Designing an antibody Fv against UPF0146 protein AKJ37_00100

The target was UPF0146 protein AKJ37_00100 from candidate division MSBL1.

Target sequence: MAQWISENYSTADKIIEIGIGNTPQVISKLKEELENCELIATDIRKVDTPEGVKSVKDDITKPELSFYENADLIFSIRPPPDLHPQLNKIARRVKGDLLIKPADSEESPSWGELVNYRGAAFYILKLS

Starting Fv, numbered sequentially along each chain: VH: QVQLQQSGPELVRPGASVKMSCKASGYTFPFKQSHWVKQRPGQALEWIGMIRIGKNTITLNQKFRGKATLNVDKSSNTAYMQLSSLTSEDSAVYYCARKNVSIYYWGQGTTLTVSS VL: DIQMTQSPASLSASVGETVTITCRASENIADFLTWYQQKQGKSPQLLVYNANKLLEGVPSRFSGSGSGTQFSLKINSLQPEDFGGYFCQHDVRSPLTFGGGTKLEVK

The predicted pose of the binder on its target:
Amino acid sequence: MAQWISENYSTADKIIEIGIGNTPQVISKLKEELENCELIATDIRKVDTPEGVKSVKDDITKPELSFYENADLIFSIRPPPDLHPQLNKIARRVKGDLLIKPADSEESPSWGELVNYRGAAFYILKLS
Amino acid sequence: QVQLQQSGPELVRPGASVKMSCKASGYTFPFKQSHWVKQRPGQALEWIGMIRIGKNTITLNQKFRGKATLNVDKSSNTAYMQLSSLTSEDSAVYYCARKNVSIYYWGQGTTLTVSS
Amino acid sequence: DIQMTQSPASLSASVGETVTITCRASENIADFLTWYQQKQGKSPQLLVYNANKLLEGVPSRFSGSGSGTQFSLKINSLQPEDFGGYFCQHDVRSPLTFGGGTKLEVK
Repeated sequence: MAQWISENYSTADKIIEIGIGNTPQVISKLKEELENCELIATDIRKVDTPEGVKSVKDDITKPELSFYENADLIFSIRPPPDLHPQLNKIARRVKGDLLIKPADSEESPSWGELVNYRGAAFYILKLS
Repeated sequence: QVQLQQSGPELVRPGASVKMSCKASGYTFPFKQSHWVKQRPGQALEWIGMIRIGKNTITLNQKFRGKATLNVDKSSNTAYMQLSSLTSEDSAVYYCARKNVSIYYWGQGTTLTVSS
Repeated sequence: DIQMTQSPASLSASVGETVTITCRASENIADFLTWYQQKQGKSPQLLVYNANKLLEGVPSRFSGSGSGTQFSLKINSLQPEDFGGYFCQHDVRSPLTFGGGTKLEVK
């Protein structure tokens, strides 16, 4: 997934991960590959992020939309399916692309295009 | 080393238009934000707007709608701002700035004097 | 629009003193705050980005702190070259807005 993002968003200004939790592997790889891109990680809790990644505490059920303004890509890894509508709403409000990596095929969003890349499957919604 | 070179000072009459330029050199941040800012003597800076160079999308401060027009020429790495229907309130120093990640790089400013 | 309220508007100090300038945002801006120095007749010079990150080449006597709505710029052991103007900026959303500035003058 990280490699696909680096290839398809190589000129992005701003990329946001929603719900980073304790899994910084993707955004750490993006930091290495996209040195001229602002990287922001959000979570409902304040969490430590890799160096060069901005950490923002935000609850997407009551989001501060200002944090997401001008995002080229918003992505979330294994989000609870009941949060899919909120992720879609945020992305549509700021007109940023949305990428969701579901936990499995039963948790796939009802929208977006399926991408198969190097054995990984995820969904992209182009809104920008 | 990033350098933003702005066009020289302008002296114009009320009601005229003026076009300013801002050329980036020493480095290229392709597809990054180009910003314009106004500063009148003794006053705070005022954000005019920005253009996202790669997407060519423009965001203007509502106060400057109808006043400022932003453009970019990617081949020359030059941003432009046109100000129309000039009045004495438009007399100011105008800065361009280029944002990369969280850092703004500033030009030297262009002084505009609107005088009858 | 987010208002940036900066204080004090002017400040007199001697070389070697420590000074603090504050900036308050009308809304939560997280750490999307930048501090600038501006000498009279010159363009802004970036000192601190992301509220507390010192730009490379800026002397370590400068430090930024705060998040959310309350921010400070601290200058330890003032040097002669530190006198001039200072202002804050947010860029959390459009329009970007700036503090009213602080004029730091030699006593």

All structures and binding outcomes here were computed, and would need experiments to confirm them.

Design 1 made the heavy-chain replacements p.Phe31His and p.Arg52His. Phe31 had rested against target Thr11, and Arg52 had formed salt bridges with target Asp13 and Asp72. The modelled interaction got weaker. His31 found no lasting contact, while His52 hydrogen-bonded to target Asp13 and touched Asn70. Two light-chain hydrogen bonds also disappeared. A mostly neutral histidine probably suited this acidic patch less well than arginine.

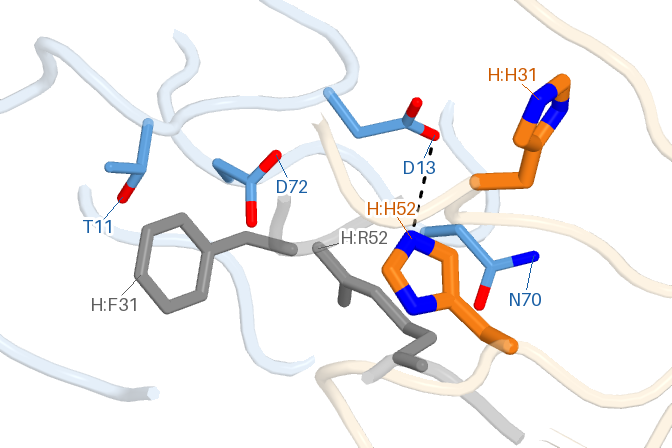
Heavy-chain p.Arg52His and p.Phe31His, old side chains in gray and new in orange, with target Thr11, Asp13, Asn70 and Asp72 in blue. In every panel, a dashed line is a polar contact in that particular model; the text goes by what most predictions agree on, which may be fewer bonds.

Design 2, again built on the start, combined heavy-chain p.Lys99Arg with light-chain p.Ser94Asn. Lys99 had paired with target Glu38, and Ser94 had made a backbone hydrogen bond to target Glu69. The calculation disfavored the pair. Arg99 kept the salt bridge but lay near the positive target Lys54, and Asn94 only grazed target Glu69 and Asn70. Either repulsion or the missing bond could have been responsible.

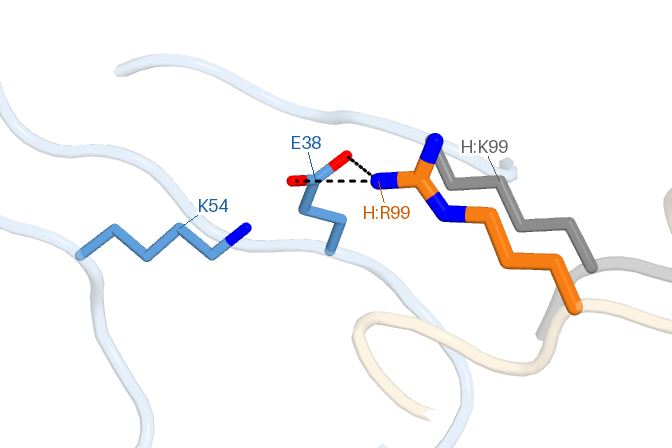
Heavy-chain p.Lys99Arg with target Glu38 and Lys54.

Design 3 introduced light-chain p.Phe32Tyr and p.Ser94Lys. Phe32 had lain against target Ile40, Lys54 and Phe67, while Ser94 bonded to target Glu69. By the model, binding became much less likely. Tyr32 kept the first two contacts but hydrogen-bonded to the target Phe67 backbone instead of packing there, and Lys94 lost the serine's bond. The hydroxyl may have suited this largely nonpolar patch poorly, though its effect was not isolated.

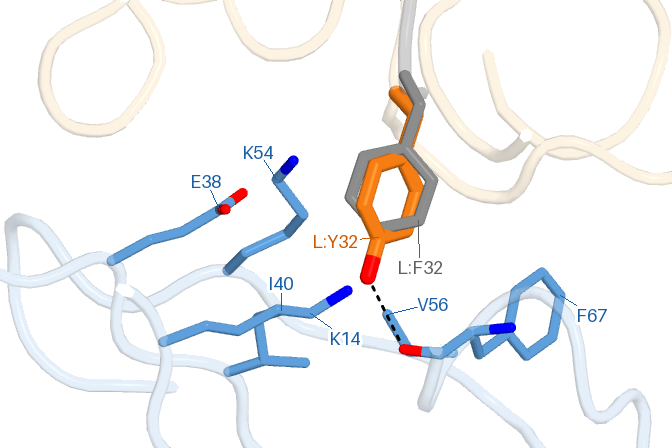
Light-chain p.Phe32Tyr with target Ile40, Lys54, Val56 and Phe67.

Design 4 made heavy-chain p.Gly54Ala and light-chain p.Asp91Tyr, at two positions without a persistent target contact. The modelled interaction got stronger, and this became the running best. Ala54 brushed target Thr11, and Tyr91 brushed target Glu38 and Lys54. Heavy-chain Gln33 gained packing and a hydrogen bond with target Asp13, while heavy-chain Arg52 lost its bridge there and settled against target Asn70. Removing a negative charge near target Glu38 may have helped, but the new residues' faint contacts explained little.

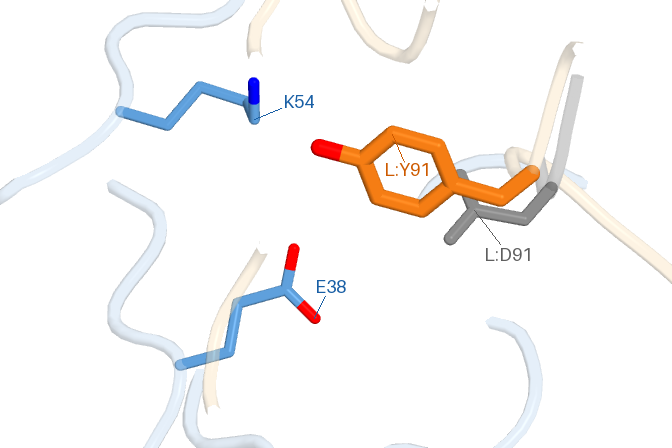
Light-chain p.Asp91Tyr with target Glu38 and Lys54.

Design 5 applied heavy-chain p.Val101Thr and light-chain p.Tyr91Phe to that running best. Val101, in CDR-H3, had packed against target Asn36 and Glu38, and Tyr91 had skimmed target Glu38 and Lys54. The result was strongly disfavored by the calculation, which could not place the antibody reliably. Threonine is about the size of valine, so added polarity was one possible cause, and the lost tyrosine hydroxyl another.

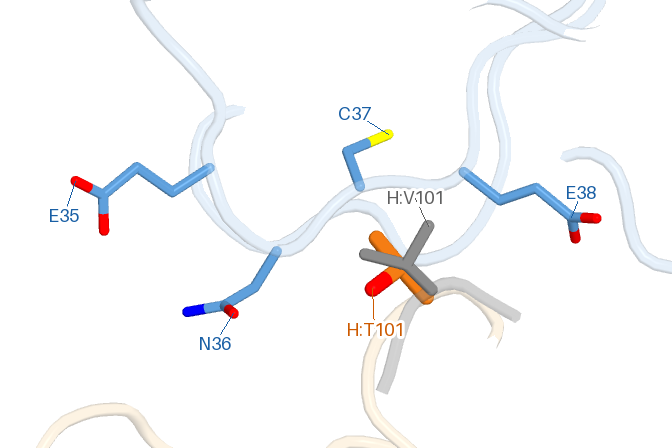
Heavy-chain p.Val101Thr with target Glu35, Asn36, Cys37 and Glu38.

Design 6 tried heavy-chain p.Ala54Asp and p.Val101Pro. Ala54 had just reached target Thr11, and Val101 had met target Asn36 and Glu38. The modelled interaction became far weaker, with no dependable structure. Proline might have distorted the loop, or aspartate might have been repelled by the acidic surface.

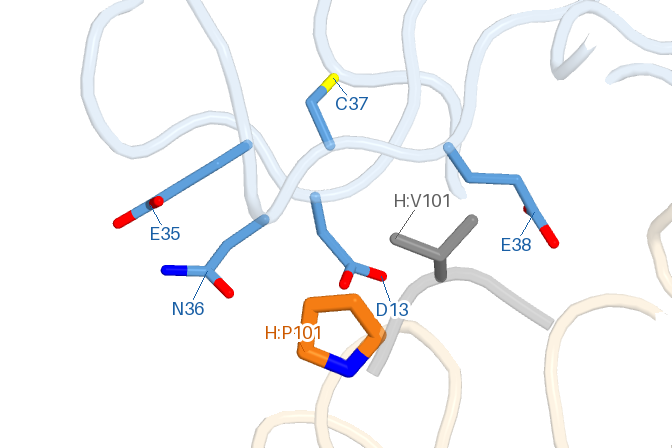
Heavy-chain p.Val101Pro with target Asn36, Cys37 and Glu38.

Design 7 carried heavy-chain p.Pro30Thr and p.Lys32Ser. Pro30 had no stable partner, whereas Lys32 had hydrogen-bonded to the target Thr11 backbone and touched target Asp13 and Asn36. Predicted binding was essentially unchanged, and design 4 remained the running best. Neither new residue held a contact, but heavy-chain Arg52 regained its salt bridge to target Asp13, perhaps compensating for the lysine.

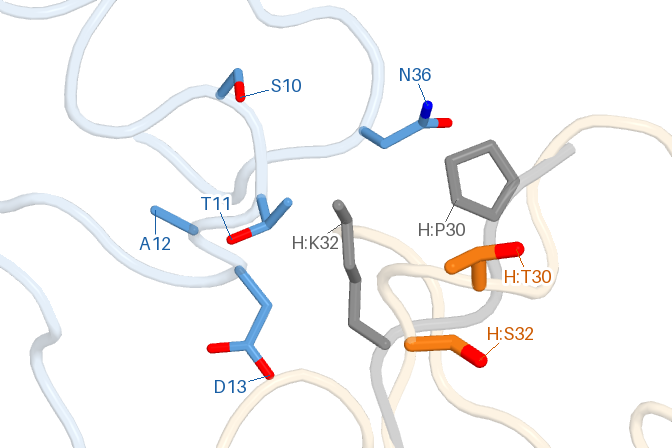
Heavy-chain p.Lys32Ser and p.Pro30Thr with target Thr11, Asp13 and Asn36.

Design 8 paired heavy-chain p.Phe29Trp with light-chain p.Phe32Leu. Phe29 had grazed target Asn36, and Phe32 had nestled among target Ile40, Lys54, Val56 and Phe67. The model judged this design much less likely to bind and gave no trustworthy placement. Leucine may have covered the patch less well than a flat ring, or the bulky tryptophan may have disturbed CDR-H1.

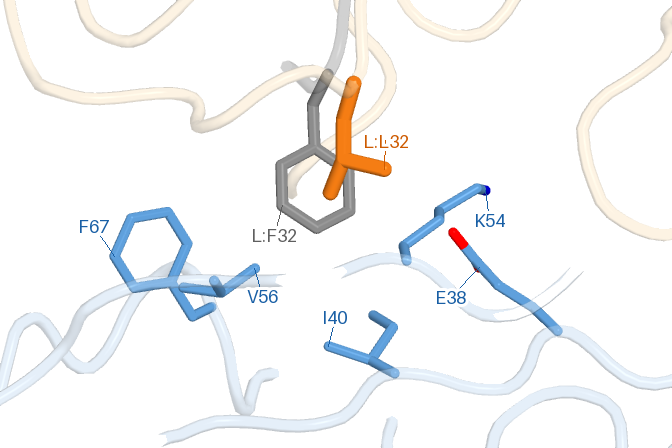
Light-chain p.Phe32Leu with target Ile40, Lys54, Val56 and Phe67.

Design 9 made heavy-chain p.Ser102His and light-chain p.Ser94Asn. Ser102 had scarcely met target Glu38, while Ser94 now held target Glu69 through two hydrogen bonds. The calculation heavily disfavored the change. His102 packed against target Glu38, and Asn94 kept only the backbone bond. As in design 2, asparagine seemed a poor substitute for the small serine, although the other replacement could have contributed.

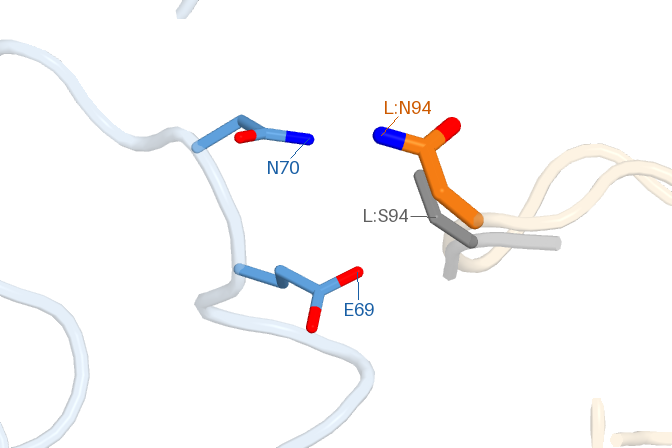
Light-chain p.Ser94Asn with target Glu69 and Asn70.

Design 10 introduced light-chain p.Asn28Val and p.Val92Gln. Asn28 had lightly touched target Glu64 and Phe67, and Val92 had sat against the target's helical Ser66 and Phe67. The modelled interaction weakened sharply, and its geometry was uncertain. A long polar glutamine plausibly fitted less well beside the target's aromatic ring.

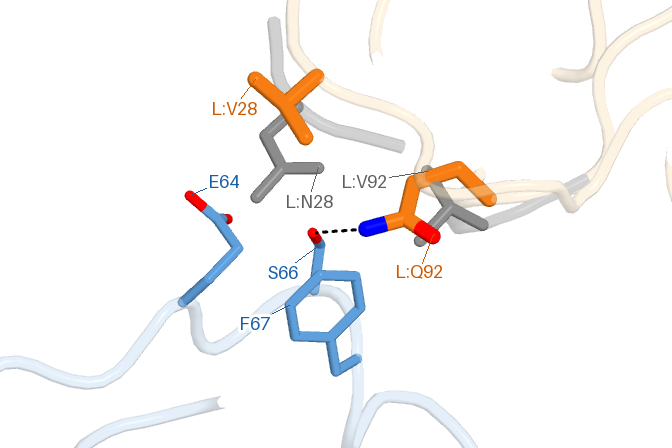
Light-chain p.Val92Gln and p.Asn28Val with target Glu64, Ser66 and Phe67.

Design 11 combined heavy-chain p.Phe29Trp, at the marginal contact with target Asn36, and light-chain p.Phe32Ile, over target Ile40, Lys54, Val56 and Phe67. Binding was far less likely by the model, and no reliable complex emerged. Because design 8 shared the tryptophan, the loss could not be assigned to removing the light-chain ring alone.

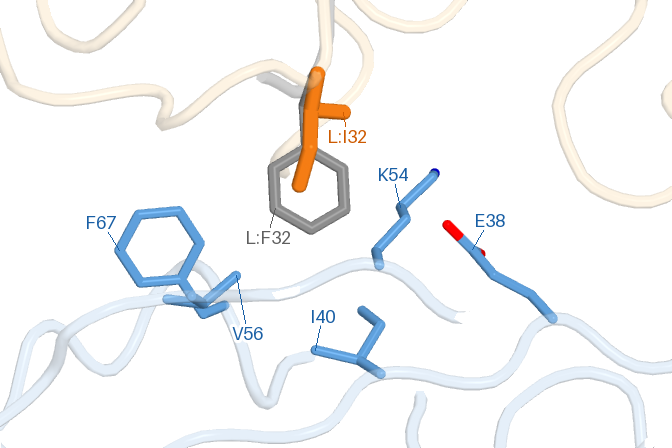
Light-chain p.Phe32Ile with target Ile40, Lys54, Val56 and Phe67.

Design 12 tried light-chain p.Asn50Gly and p.Ser94Arg. The old residues had hydrogen-bonded to target Lys54 and Glu69, respectively. The calculation strongly disfavored this design and left its contacts unresolved. Glycine removed a bonding side chain, and arginine may have been too large despite a charge complementary to glutamate.

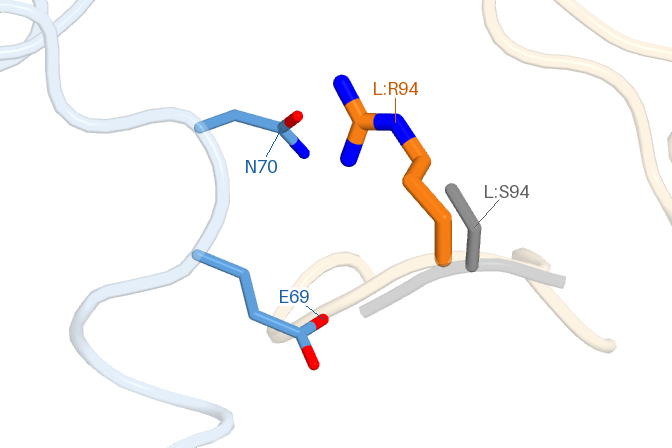
Light-chain p.Ser94Arg with target Glu69 and Asn70.

Design 13 made heavy-chain p.Arg52Tyr and light-chain p.Val92Thr. Arg52 had bonded to the target Asn70 backbone and bridged to target Asp72, and Val92 had contacted target Ser66 and Phe67. A much weaker modelled interaction followed, without a credible arrangement. Losing the positive charge, or bringing a hydroxyl into a nonpolar contact, could have accounted for it.

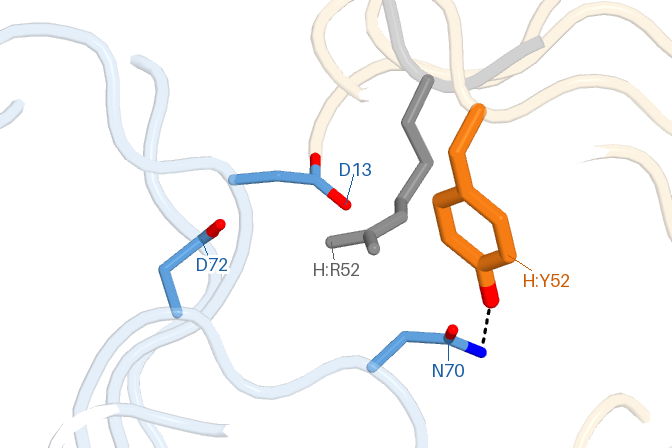
Heavy-chain p.Arg52Tyr with target Asp13, Asn70 and Asp72.

Design 14 carried heavy-chain p.Phe29Arg and light-chain p.Phe32His. The first ring had skimmed target Asn36, and the second had covered the patch around target Ile40. The model made binding much less likely and could not settle on an orientation. Histidine may have been too polar for that patch, or arginine may have unsettled the heavy-chain loop.

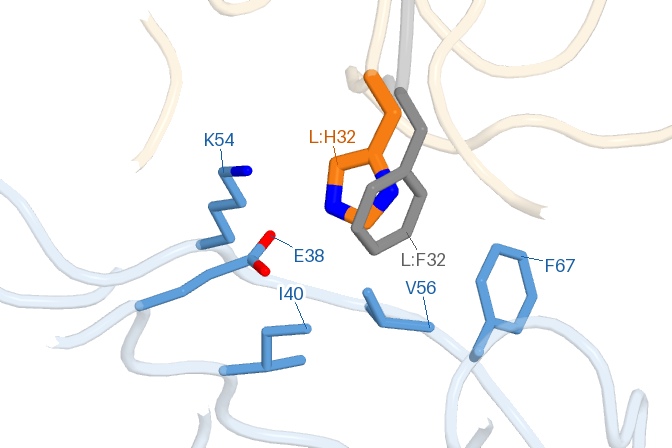
Light-chain p.Phe32His with target Ile40, Lys54, Val56 and Phe67.

Design 15 paired heavy-chain p.Ser102Asp with light-chain p.Arg93Tyr. Ser102 had brushed target Glu38, and Arg93 had both touched and hydrogen-bonded to target Ser66. The pair was heavily disfavored by the calculation. Asp102 bridged to target Lys54 but approached the negative target Glu38, and light-chain Asn50 lost its bond to that lysine. Tyr93 lay against target Ser66 and Glu69 without a hydrogen bond. Repulsion and lost bonds probably outweighed the gains.

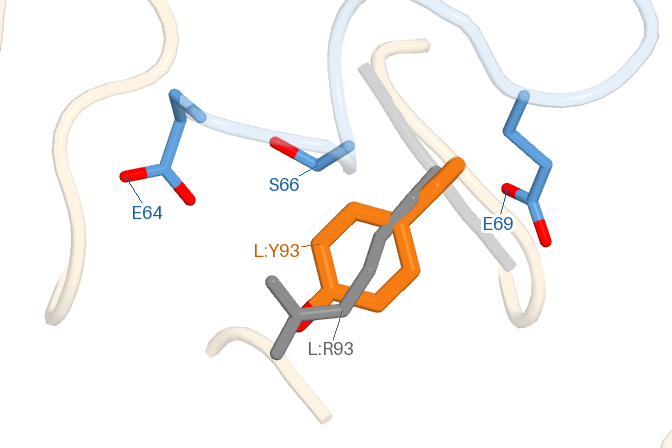
Light-chain p.Arg93Tyr with target Glu64, Ser66 and Glu69.

Design 16 introduced heavy-chain p.Thr57Glu and p.Asn100Ile. Thr57 had no regular partner, while Asn100 had touched and hydrogen-bonded to target Asn36. The modelled interaction grew stronger than in design 4, and both replacements were kept. Glu57 just reached target Asn70, and Ile100 packed against target Asn36 without the bond. Nonpolar packing may have been worth more there than a hydrogen bond competing with water, though neither replacement was tested alone.

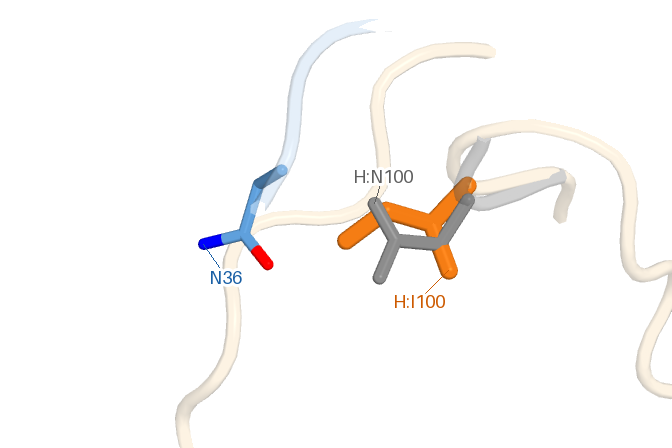
Heavy-chain p.Asn100Ile with target Asn36.

Design 16 was the overall best and, by the model, far more likely to bind than the start, with a confidently predicted interface. It carried heavy-chain p.Gly54Ala, p.Thr57Glu and p.Asn100Ile, and light-chain p.Asp91Tyr.

Final sequences: VH: QVQLQQSGPELVRPGASVKMSCKASGYTFPFKQSHWVKQRPGQALEWIGMIRIAKNEITLNQKFRGKATLNVDKSSNTAYMQLSSLTSEDSAVYYCARKIVSIYYWGQGTTLTVSS VL: DIQMTQSPASLSASVGETVTITCRASENIADFLTWYQQKQGKSPQLLVYNANKLLEGVPSRFSGSGSGTQFSLKINSLQPEDFGGYFCQHYVRSPLTFGGGTKLEVK

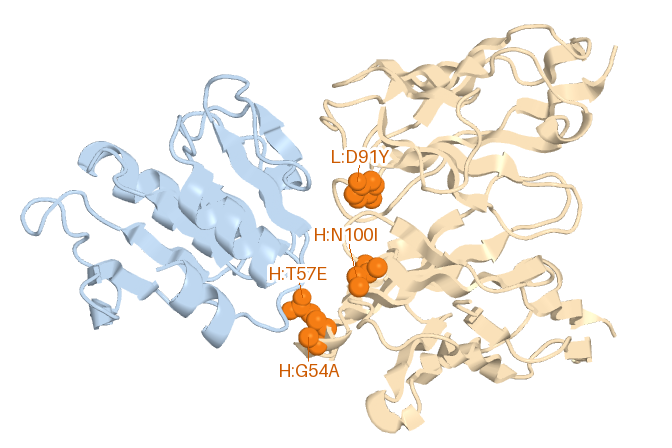
The final complex, with the target pale blue, the binder pale orange and side chains differing from the start as orange spheres.

Since replacements always came in pairs, preferences at single positions remained inferences. The predictions favored positive side chains facing the target's acids: heavy-chain Arg52 and Lys55 at target Asp72, and heavy-chain Lys99 at target Glu38. They favored nonpolar packing from light-chain Phe32 at target Ile40, Lys54 and Val56, from light-chain Val92 at target Ser66 and Phe67, and from heavy-chain Ile100 and Val101 at target Asn36. Hydrogen bonds came from heavy-chain Gln33 and light-chain Asn50, Arg93 and the small Ser94, while heavy-chain Lys32 appeared dispensable.

The calculation disfavored designs that replaced light-chain Phe32 or either packing valine, enlarged light-chain Ser94, removed the charge of heavy-chain Arg52, or put like charges beside target Glu38 or Lys54. The predicted gains came with those anchors intact and changes made around them.